Reshaping a nanobody against a plant TIR domain

The site on this TIR domain-containing protein from flowering plants posed a mixed chemical problem. Its helices and loops display nonpolar side chains among lysines, arginines and acidic residues, so a binder has to cover greasy surface without leaving charges buried and unpaired.

Target sequence: MHRSLSMNIRSRFLSHQMISEVNQVVRNGVILDPCDVFINHRSLDTKTTVAAPLYDHLRRHGFHPFLDNKTMKPGDKLFDKINRAILECKIGLAVMSPRYCDSYFCLHELALLMECKKKVIPIFVDIKPSQLRVINNKKWTLEDQRRFKLAIEEAKYTVGLTFNSLQGNFSGIVTSASDIIIESLIEFEDEEAQMHQYSYLPIS

Starting nanobody: QLQLVESGGGLVQAGGSMRLSCAASGTLSTYPMGWHRQAPGKQRELVAKILASLTVYDDSVKGRFTISRDNTKNTVYLQMNSLKVEDTAVYYCAASVGRSPYPLYWGQGTQVTVSS

In silico complex, binder last:
């Protein structure tokens, strides 16, 4: 069931993506380096089990995910590359693990995604949404603590995927997450095509 | 339906300053806005982008250029300081719509020429 649906969805997305890229090049003369998905995760918890396999899976199928150690090169300025990726991504993916809220960088990136009004798909790995809590941290500014609490509250009430690593199949969650990402990217591209239709129609 | 009009370009000596303005004909308060530039024979490239409180700059202009937004005037600005001959280009104001990273609306462009 998932394999058949996933292959059909991918075919539809690749067709839409090709049309969108051609239209932009023709209209603007700009060669785009797209960022389909910004992957936000706590590397120590989920990198090898979820984030990197998902990145590799998406890349293999022609998508352009951002993952800090896979996309960035030696010499890149860390915050500049991350900020650009967040601004330019189509959707965000938040891999939320039990110690996710202990990471300043995870919370900062999540807050930026939410403040930029990006669609964020949460994956709750070995944690329930009700267990996500930003605890006061004396090393963080009061403003950052406020931003992080707001971002986590928004994520907690966002429909996402859940995964129990003791009973689940990591290959299965990678496939399921990829399918949801592709469906969200198709929705994004359909909205883009509708807006381009209105913008590109000649007046005269 | 949304029109963007750039102003403020012209000729300036290296080391000088210039401020570009981009006025919009509609409500832009929630749209991602940015400046791109195109030098002769080159691809159009991002200079600066702003959405909410987040700003991003190309490495070549960071520390010298500042993007800002006045939502009450539907206007985006690019303050350019310590200008270099390499900054010579046509500068375009651009706006995205909704969640899209792709600019949907472009201005006609304004020429910035930096002389040595």
């Amino acid at each position: 069931m998932h394999r058949s649906l996933s292959m059909n969805i991918r075919s539809r997305f690749l067709s839409h993506q090709m049309i969108s890229e051609v239209n932009q090049v023709v209209r603007n003369g700009v060669i785009l380096d797209p960022c389909d998905v910004f992957i936000n995760h706590r590397s120590l918890d989920t990198k090898t089990t979820v984030a990197a396999p998902l990145y590799d899976h998406l890349r293999r199928h022609g998508f352009h995910p951002f993952l800090d150690n896979k996309t960035m090169k030696p010499g890149d300025k860390l915050f500049d590359k991350i900020n650009r990726a967040i601004l330019e991504c189509k959707i965000g993916l938040a891999v939320m693990s039990p110690r996710y809220c202990d990471s300043y960088f995870c919370l900062h990136e999540l807050a930026l995604l939410m403040e930029c009004k990006k669609k964020v798909i949460p994956i709750f790995v070995d944690i329930k949404p009700s267990q996500l809590r930003v605890i006061n941290n004396k090393k963080w500014t009061l403003e950052d603590q406020r931003r992080f609490k707001l971002a986590i509250e928004e994520a907690k009430y966002t429909v996402g995927l859940t995964f129990n690593s003791l009973q689940g199949n990591f290959s299965g969650i990678v496939t399921s997450a990829s399918d949801i990402i592709i469906e969200s990217l198709i929705e994004f591209e359909d909205e883009e095509a509708q807006m381009h239709q209105y913008s590109y129609l000649p007046i005269s | 339906q949304l029109q963007l009009v750039e102003s403020g370009g012209g000729l300036v000596q290296a080391g000088g300053s210039m401020r570009l303005s981009c006025a919009a004909s509609g409500t832009l308060s929630t749209y991602p806005m940015g400046w791109h530039r195109q030098a002769p024979g080159k691809q159009r490239e991002l200079v600066a982008k702003i959405l909410a409180s987040l700003t991003v700059y190309d490495d070549s202009v960071k520390g010298r250029f500042t993007i800002s937004r006045d939502n009450t005037k539907n206007t985006v600005y690019l303050q350019m300081n310590s200008l270099k001959v390499e900054d010579t280009a046509v500068y375009y104001c651009a706006a995205s719509v909704g969640r899209s990273p792709y600019p949907l609306y472009w201005g006609q462009g304004t020429q910035v020429t930096v002389s040595s």

All structures and binding effects were computed with a model, not measured. Residues are numbered sequentially along each chain, not by an antibody scheme. Each round altered the template, meaning the best design so far, and was judged against it.

Round 1 changed Thr30 to Asp in CDR1, and the binder was predicted to grip the target more tightly. Threonine had made no stable contact, whereas aspartate just reached target Lys117, suggesting a charge attraction. Elsewhere, binder Lys49 gained a salt bridge to target Glu88, while binder Arg99 lost a backbone hydrogen bond to target Lys118. Asp30 entered the template.

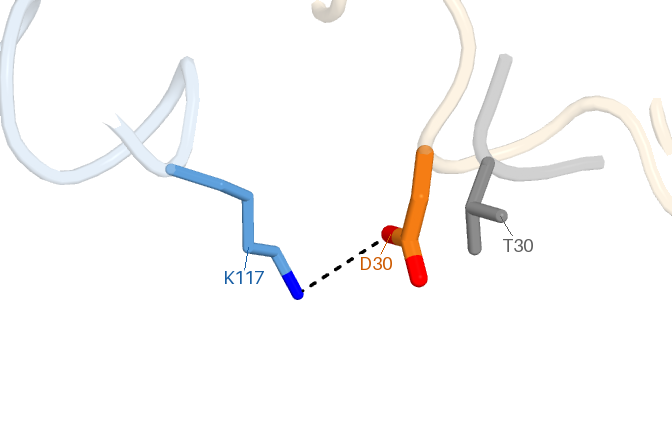
Thr30 to Asp beside target Lys117, with the old side chain gray, the new one orange and the target blue. Only one of the repeated predictions is pictured each time, with dashes for its possible hydrogen bonds; the text goes by what most predictions agree on, which may be fewer bonds.

Round 2 changed Tyr102 to Lys in CDR3, and predicted recognition was essentially intact. Tyrosine had rested on target Leu32 and Lys90, while lysine lay against target Glu192, perhaps an even trade of ring packing for an acidic neighbor. The template kept tyrosine.

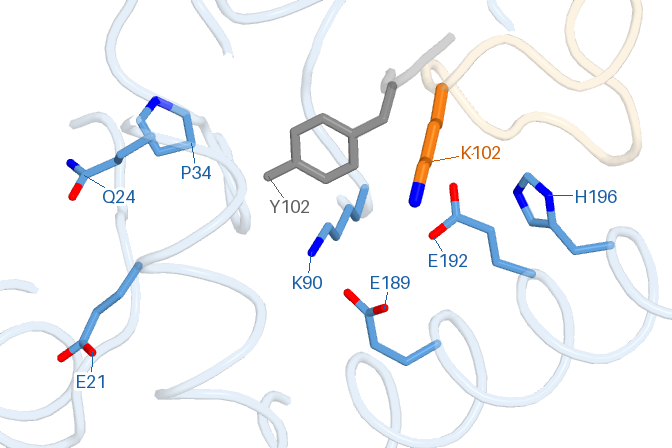
Tyr102 to Lys, with target Lys90, Glu189 and Glu192.

Round 3 combined Leu54 to Asn with Val56 to Lys, and modelled engagement waned sharply. Both original CDR2 residues had covered target Asn83 and Leu87, with the leucine also reaching target Ile86 and Cys116. The variant could not be placed reliably and was dropped. Polar side chains probably suit this largely nonpolar patch poorly, though neither substitution was tested alone.

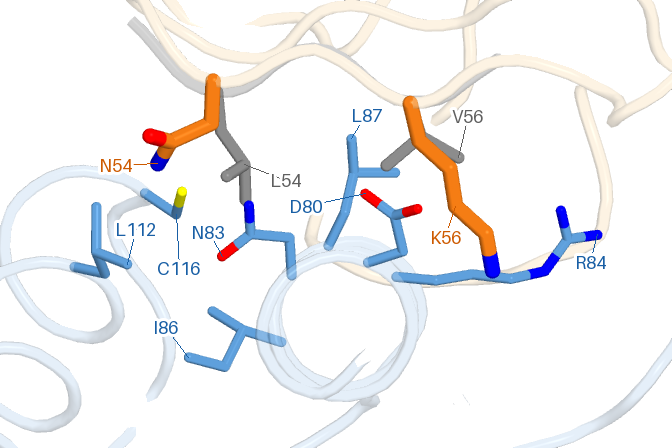
Leu54 to Asn and Val56 to Lys, overlaid on the template's pose near target Asn83, Arg84 and Leu87.

Round 4 brought Asp30 to Ile, Val56 to Leu and Tyr102 to Lys, together expected to weaken binding greatly. The old residues had contacted target Lys117, the target helix around Arg84, and target Leu32 and Lys90, respectively. No dependable arrangement emerged to show which change mattered, and the template stood.

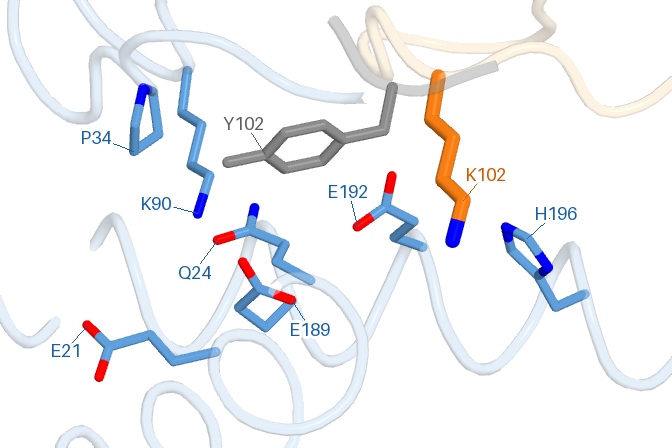
Tyr102 to Lys, one of this round's substitutions, with target Gln24, Lys90 and Glu192.

Round 5 changed Leu54 to Tyr, Pro103 to Asn and Leu104 to His, which hurt predicted binding. Binder Leu54 had occupied the nonpolar patch, Pro103 had grazed target Gln24, and Leu104 had leaned on target His196. The new contacts were uncertain. Crowding at position 54 or a loop loosened by losing proline might have contributed, and the set was discarded.

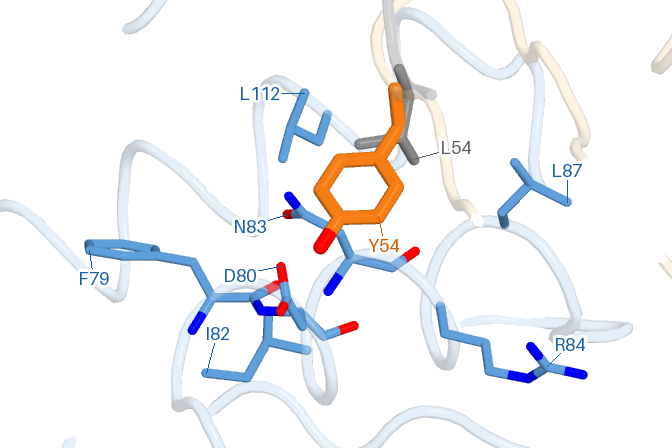
Leu54 to Tyr, overlaid on the template's pose near target Asn83, Leu87 and Leu112.

Round 6 introduced Asp30 to Trp, Val97 to Trp and Leu104 to Gln, and the computed grip was looser than the template's. Position 30 lost touch with target Lys117, and Trp97 met target Met195 as valine had. Position 104 gave up packing against target His196 for a faint touch on target Glu192. The extra bulk apparently did not repay those losses, and nothing was kept.

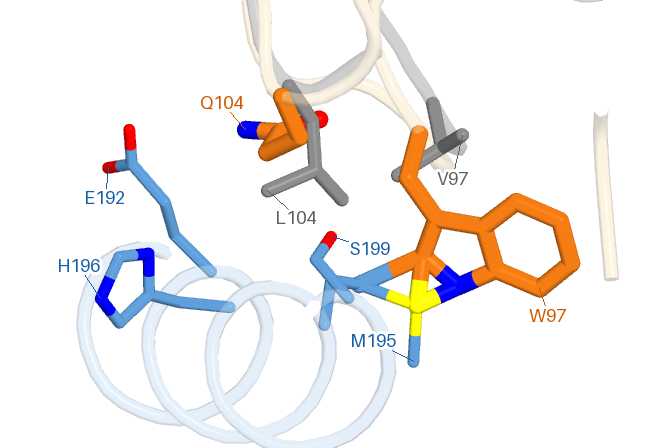
Leu104 to Gln and Val97 to Trp, with target Glu192, Met195 and His196.

Round 7 paired Asp30 to Ile with Tyr102 to Lys, and predicted recognition was far poorer. The variant had no trustworthy placement and was set aside. Because Lys102 alone had been neutral, suspicion fell on Ile30, which removed the negative charge near target Lys117, or on the combination. The result also showed that a drop like that of round 4 did not require Leu56.

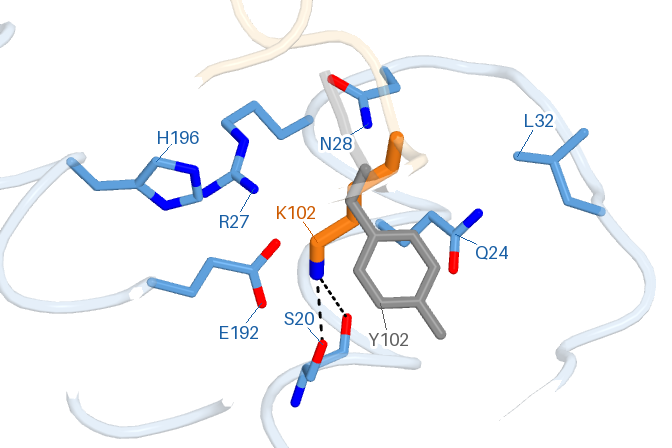
Tyr102 to Lys, with target Arg27, Leu32 and Glu192.

Round 8 changed Leu51 to Met, Pro101 to Trp and Tyr102 to Asn, and modelled engagement intensified. Methionine kept leucine's contacts with target Leu87 and Cys116 and added target Lys118, to which binder Arg99 regained its backbone hydrogen bond. Yet Trp101 only brushed target Leu87 and Glu88, where proline had pressed against target Glu88 and Phe188. Asn102 likewise exchanged packing on target Leu32 and Lys90 for light touches on target Arg27 and His196. These contacts explained the gain only partly, and all three substitutions joined the template with shared credit.

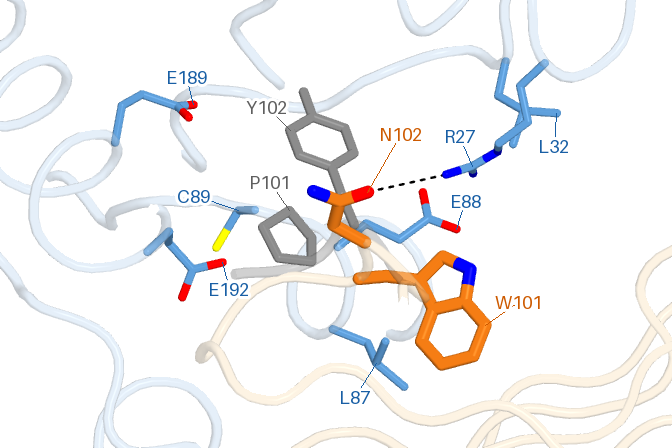
Tyr102 to Asn and Pro101 to Trp, with target Arg27, Leu32, Leu87 and Glu88.

Round 9 changed Met51 to Leu and Ser53 to Glu, a pair expected to improve binding. Leucine held target Leu87 and Cys116 but gave up target Lys118, and neither residue at position 53 made a lasting contact. The gains lay in CDR3, where Val97, Trp101 and Pro103 settled against target Glu192, Leu87 and Leu32, respectively. The effect may therefore have been indirect, and it could not be assigned to either substitution. Both were carried forward.

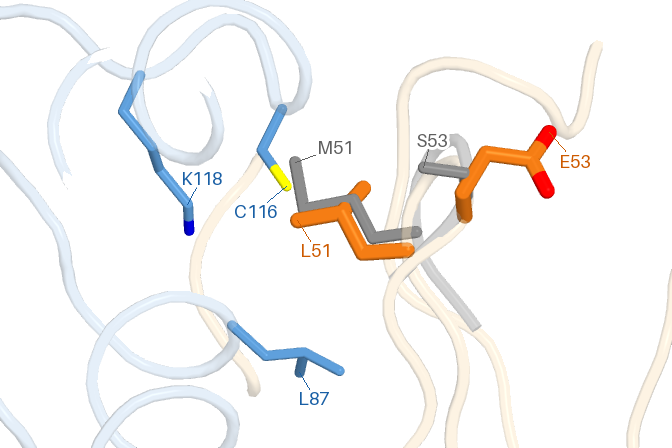
Met51 to Leu and Ser53 to Glu, with target Leu87, Cys116 and Lys118.

In round 10, the Ser100 to Gly change hurt predicted binding badly. Serine had fitted against target Lys90 and Phe188 and hydrogen bonded to target Glu192. Glycine has no hydroxyl and frees the backbone, either of which could explain why no clear binding mode remained. Serine stayed.

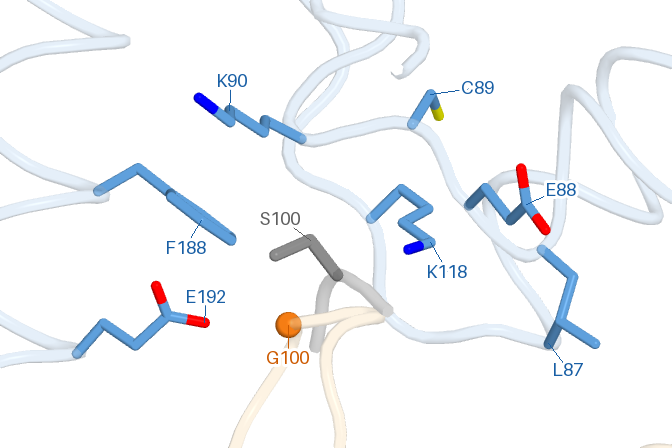
Ser100 to Gly, with target Lys90, Phe188 and Glu192.

Once Val97 to Trp and Asn102 to Tyr were made in round 11, the binder was predicted to grip far more loosely. In the template, valine lay against target Glu192 and Met195, and asparagine by now hydrogen bonded to target Arg27 and Glu192. The variant's position was unresolved, and it was rejected. Tyrosine had served in earlier templates, so the remodelled loop may no longer have accommodated it, or Trp97 may have been responsible.

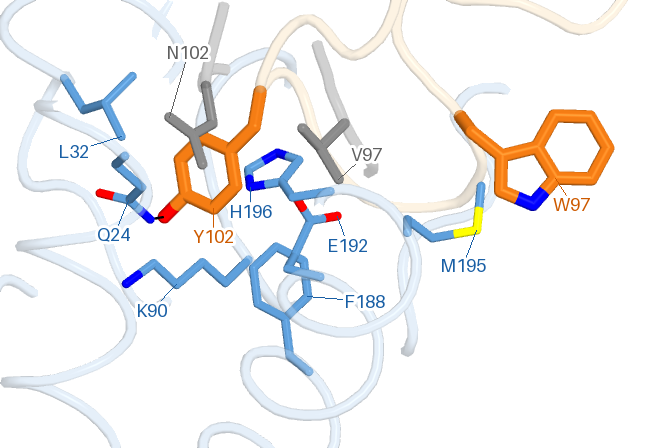
Asn102 to Tyr and Val97 to Trp, with target Leu32, Glu192 and Met195.

Round 12 changed Arg99 to Asp, and computed recognition was much poorer. Arginine had lain along target Lys117 and made a backbone hydrogen bond to target Lys118. An acid might seem suited to these lysines, but no reliable complex resulted. Short aspartate perhaps lost the long side chain's packing or altered the loop's shape. Arginine was retained.

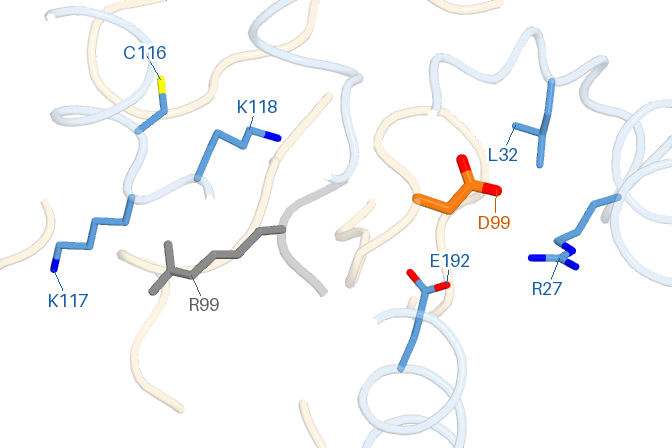
Arg99 to Asp, overlaid on the template's pose near target Lys117 and Lys118.

Round 13 changed Gly98 to Ala, and predicted engagement strengthened. Glycine had only skimmed target Glu192 and Met195, whereas alanine nestled against target Phe188 and Glu192, although binder Val97 lost its contact with that glutamate. The added methyl probably filled a small gap and may have steadied the loop. Ala98 entered the template.

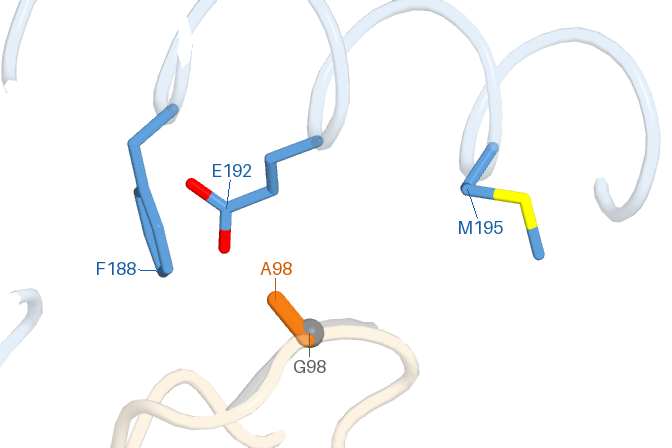
Gly98 to Ala, with target Phe188, Glu192 and Met195.

Round 14 combined Thr55 to Val with Trp101 to Gly, which was expected to weaken binding severely. Threonine had lightly touched target Asn83, and tryptophan had rested on target Glu88. The variant found no convincing placement and was dropped. Trading a large ring for a flexible glycine was a plausible cause, but Val55 could not be excluded.

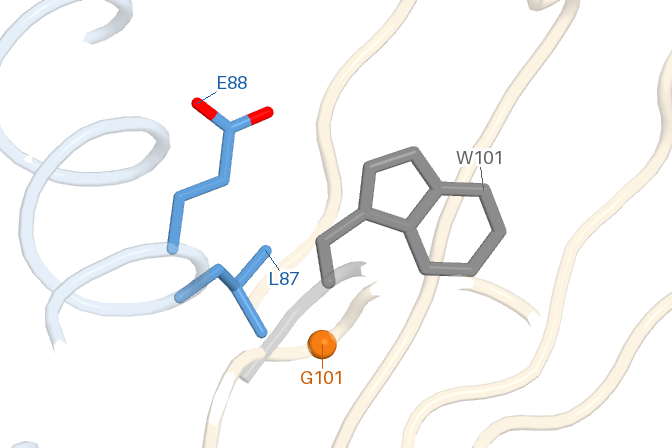
Trp101 to Gly, with target Leu87 and Glu88.

In round 15, the Leu54 to Tyr change on its own greatly hurt modelled binding. Leucine had sat among target Asn83, Ile86, Leu87, Leu112 and Cys116, while tyrosine's contacts could not be established. Its larger, hydroxyl-bearing ring probably fitted that space poorly, and leucine remained.

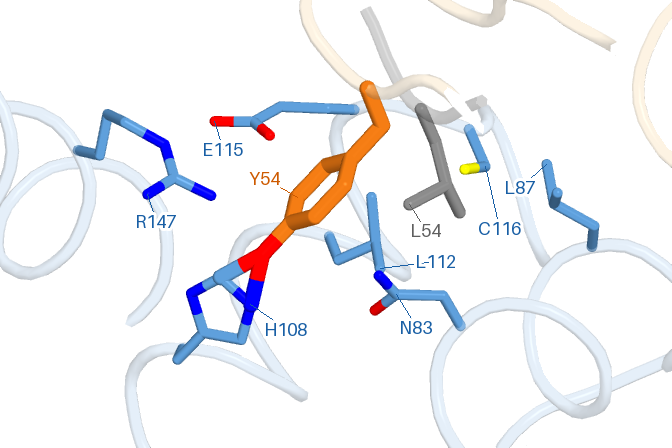
Leu54 to Tyr, with target Asn83, Leu87, Leu112 and Cys116.

The best design was the template from round 13, predicted to bind far better than the start. It carried Thr30 to Asp, Ser53 to Glu, Gly98 to Ala, Pro101 to Trp and Tyr102 to Asn, and its interface was modelled with confidence.

Final sequence: QLQLVESGGGLVQAGGSMRLSCAASGTLSDYPMGWHRQAPGKQRELVAKILAELTVYDDSVKGRFTISRDNTKNTVYLQMNSLKVEDTAVYYCAASVARSWNPLYWGQGTQVTVSS

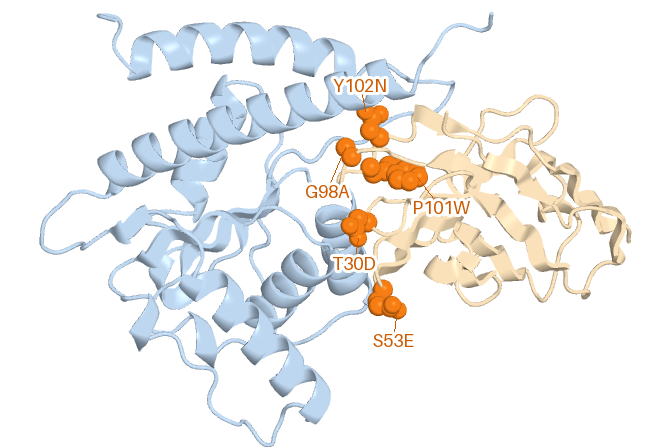
The final complex, with the target pale blue, the binder pale orange and side chains that differ from the start as orange spheres.

For this target, the predictions favored aliphatic side chains at binder positions 51, 54 and 56, covering the patch around target Leu87 and Cys116, with the clearest evidence for Leu54. They favored complementary charges around that patch, where binder Asp30, Lys49 and Lys62 formed salt bridges to target Lys117, Glu88 and Asp80, although the two binder lysines were never varied. In CDR3 they favored small Ala98 and Ser100 against target Phe188 and long Arg99 along target Lys117. Trp101 on target Glu88 and Asn102 hydrogen bonding to target Glu192 were supported only in combinations. The changes to avoid were tyrosine at 54, aspartate at 99 and glycine at 100 and, less certainly, polar replacements at 54 and 56, hydrophobic residues at 30, tryptophan at 97 and glycine at 101.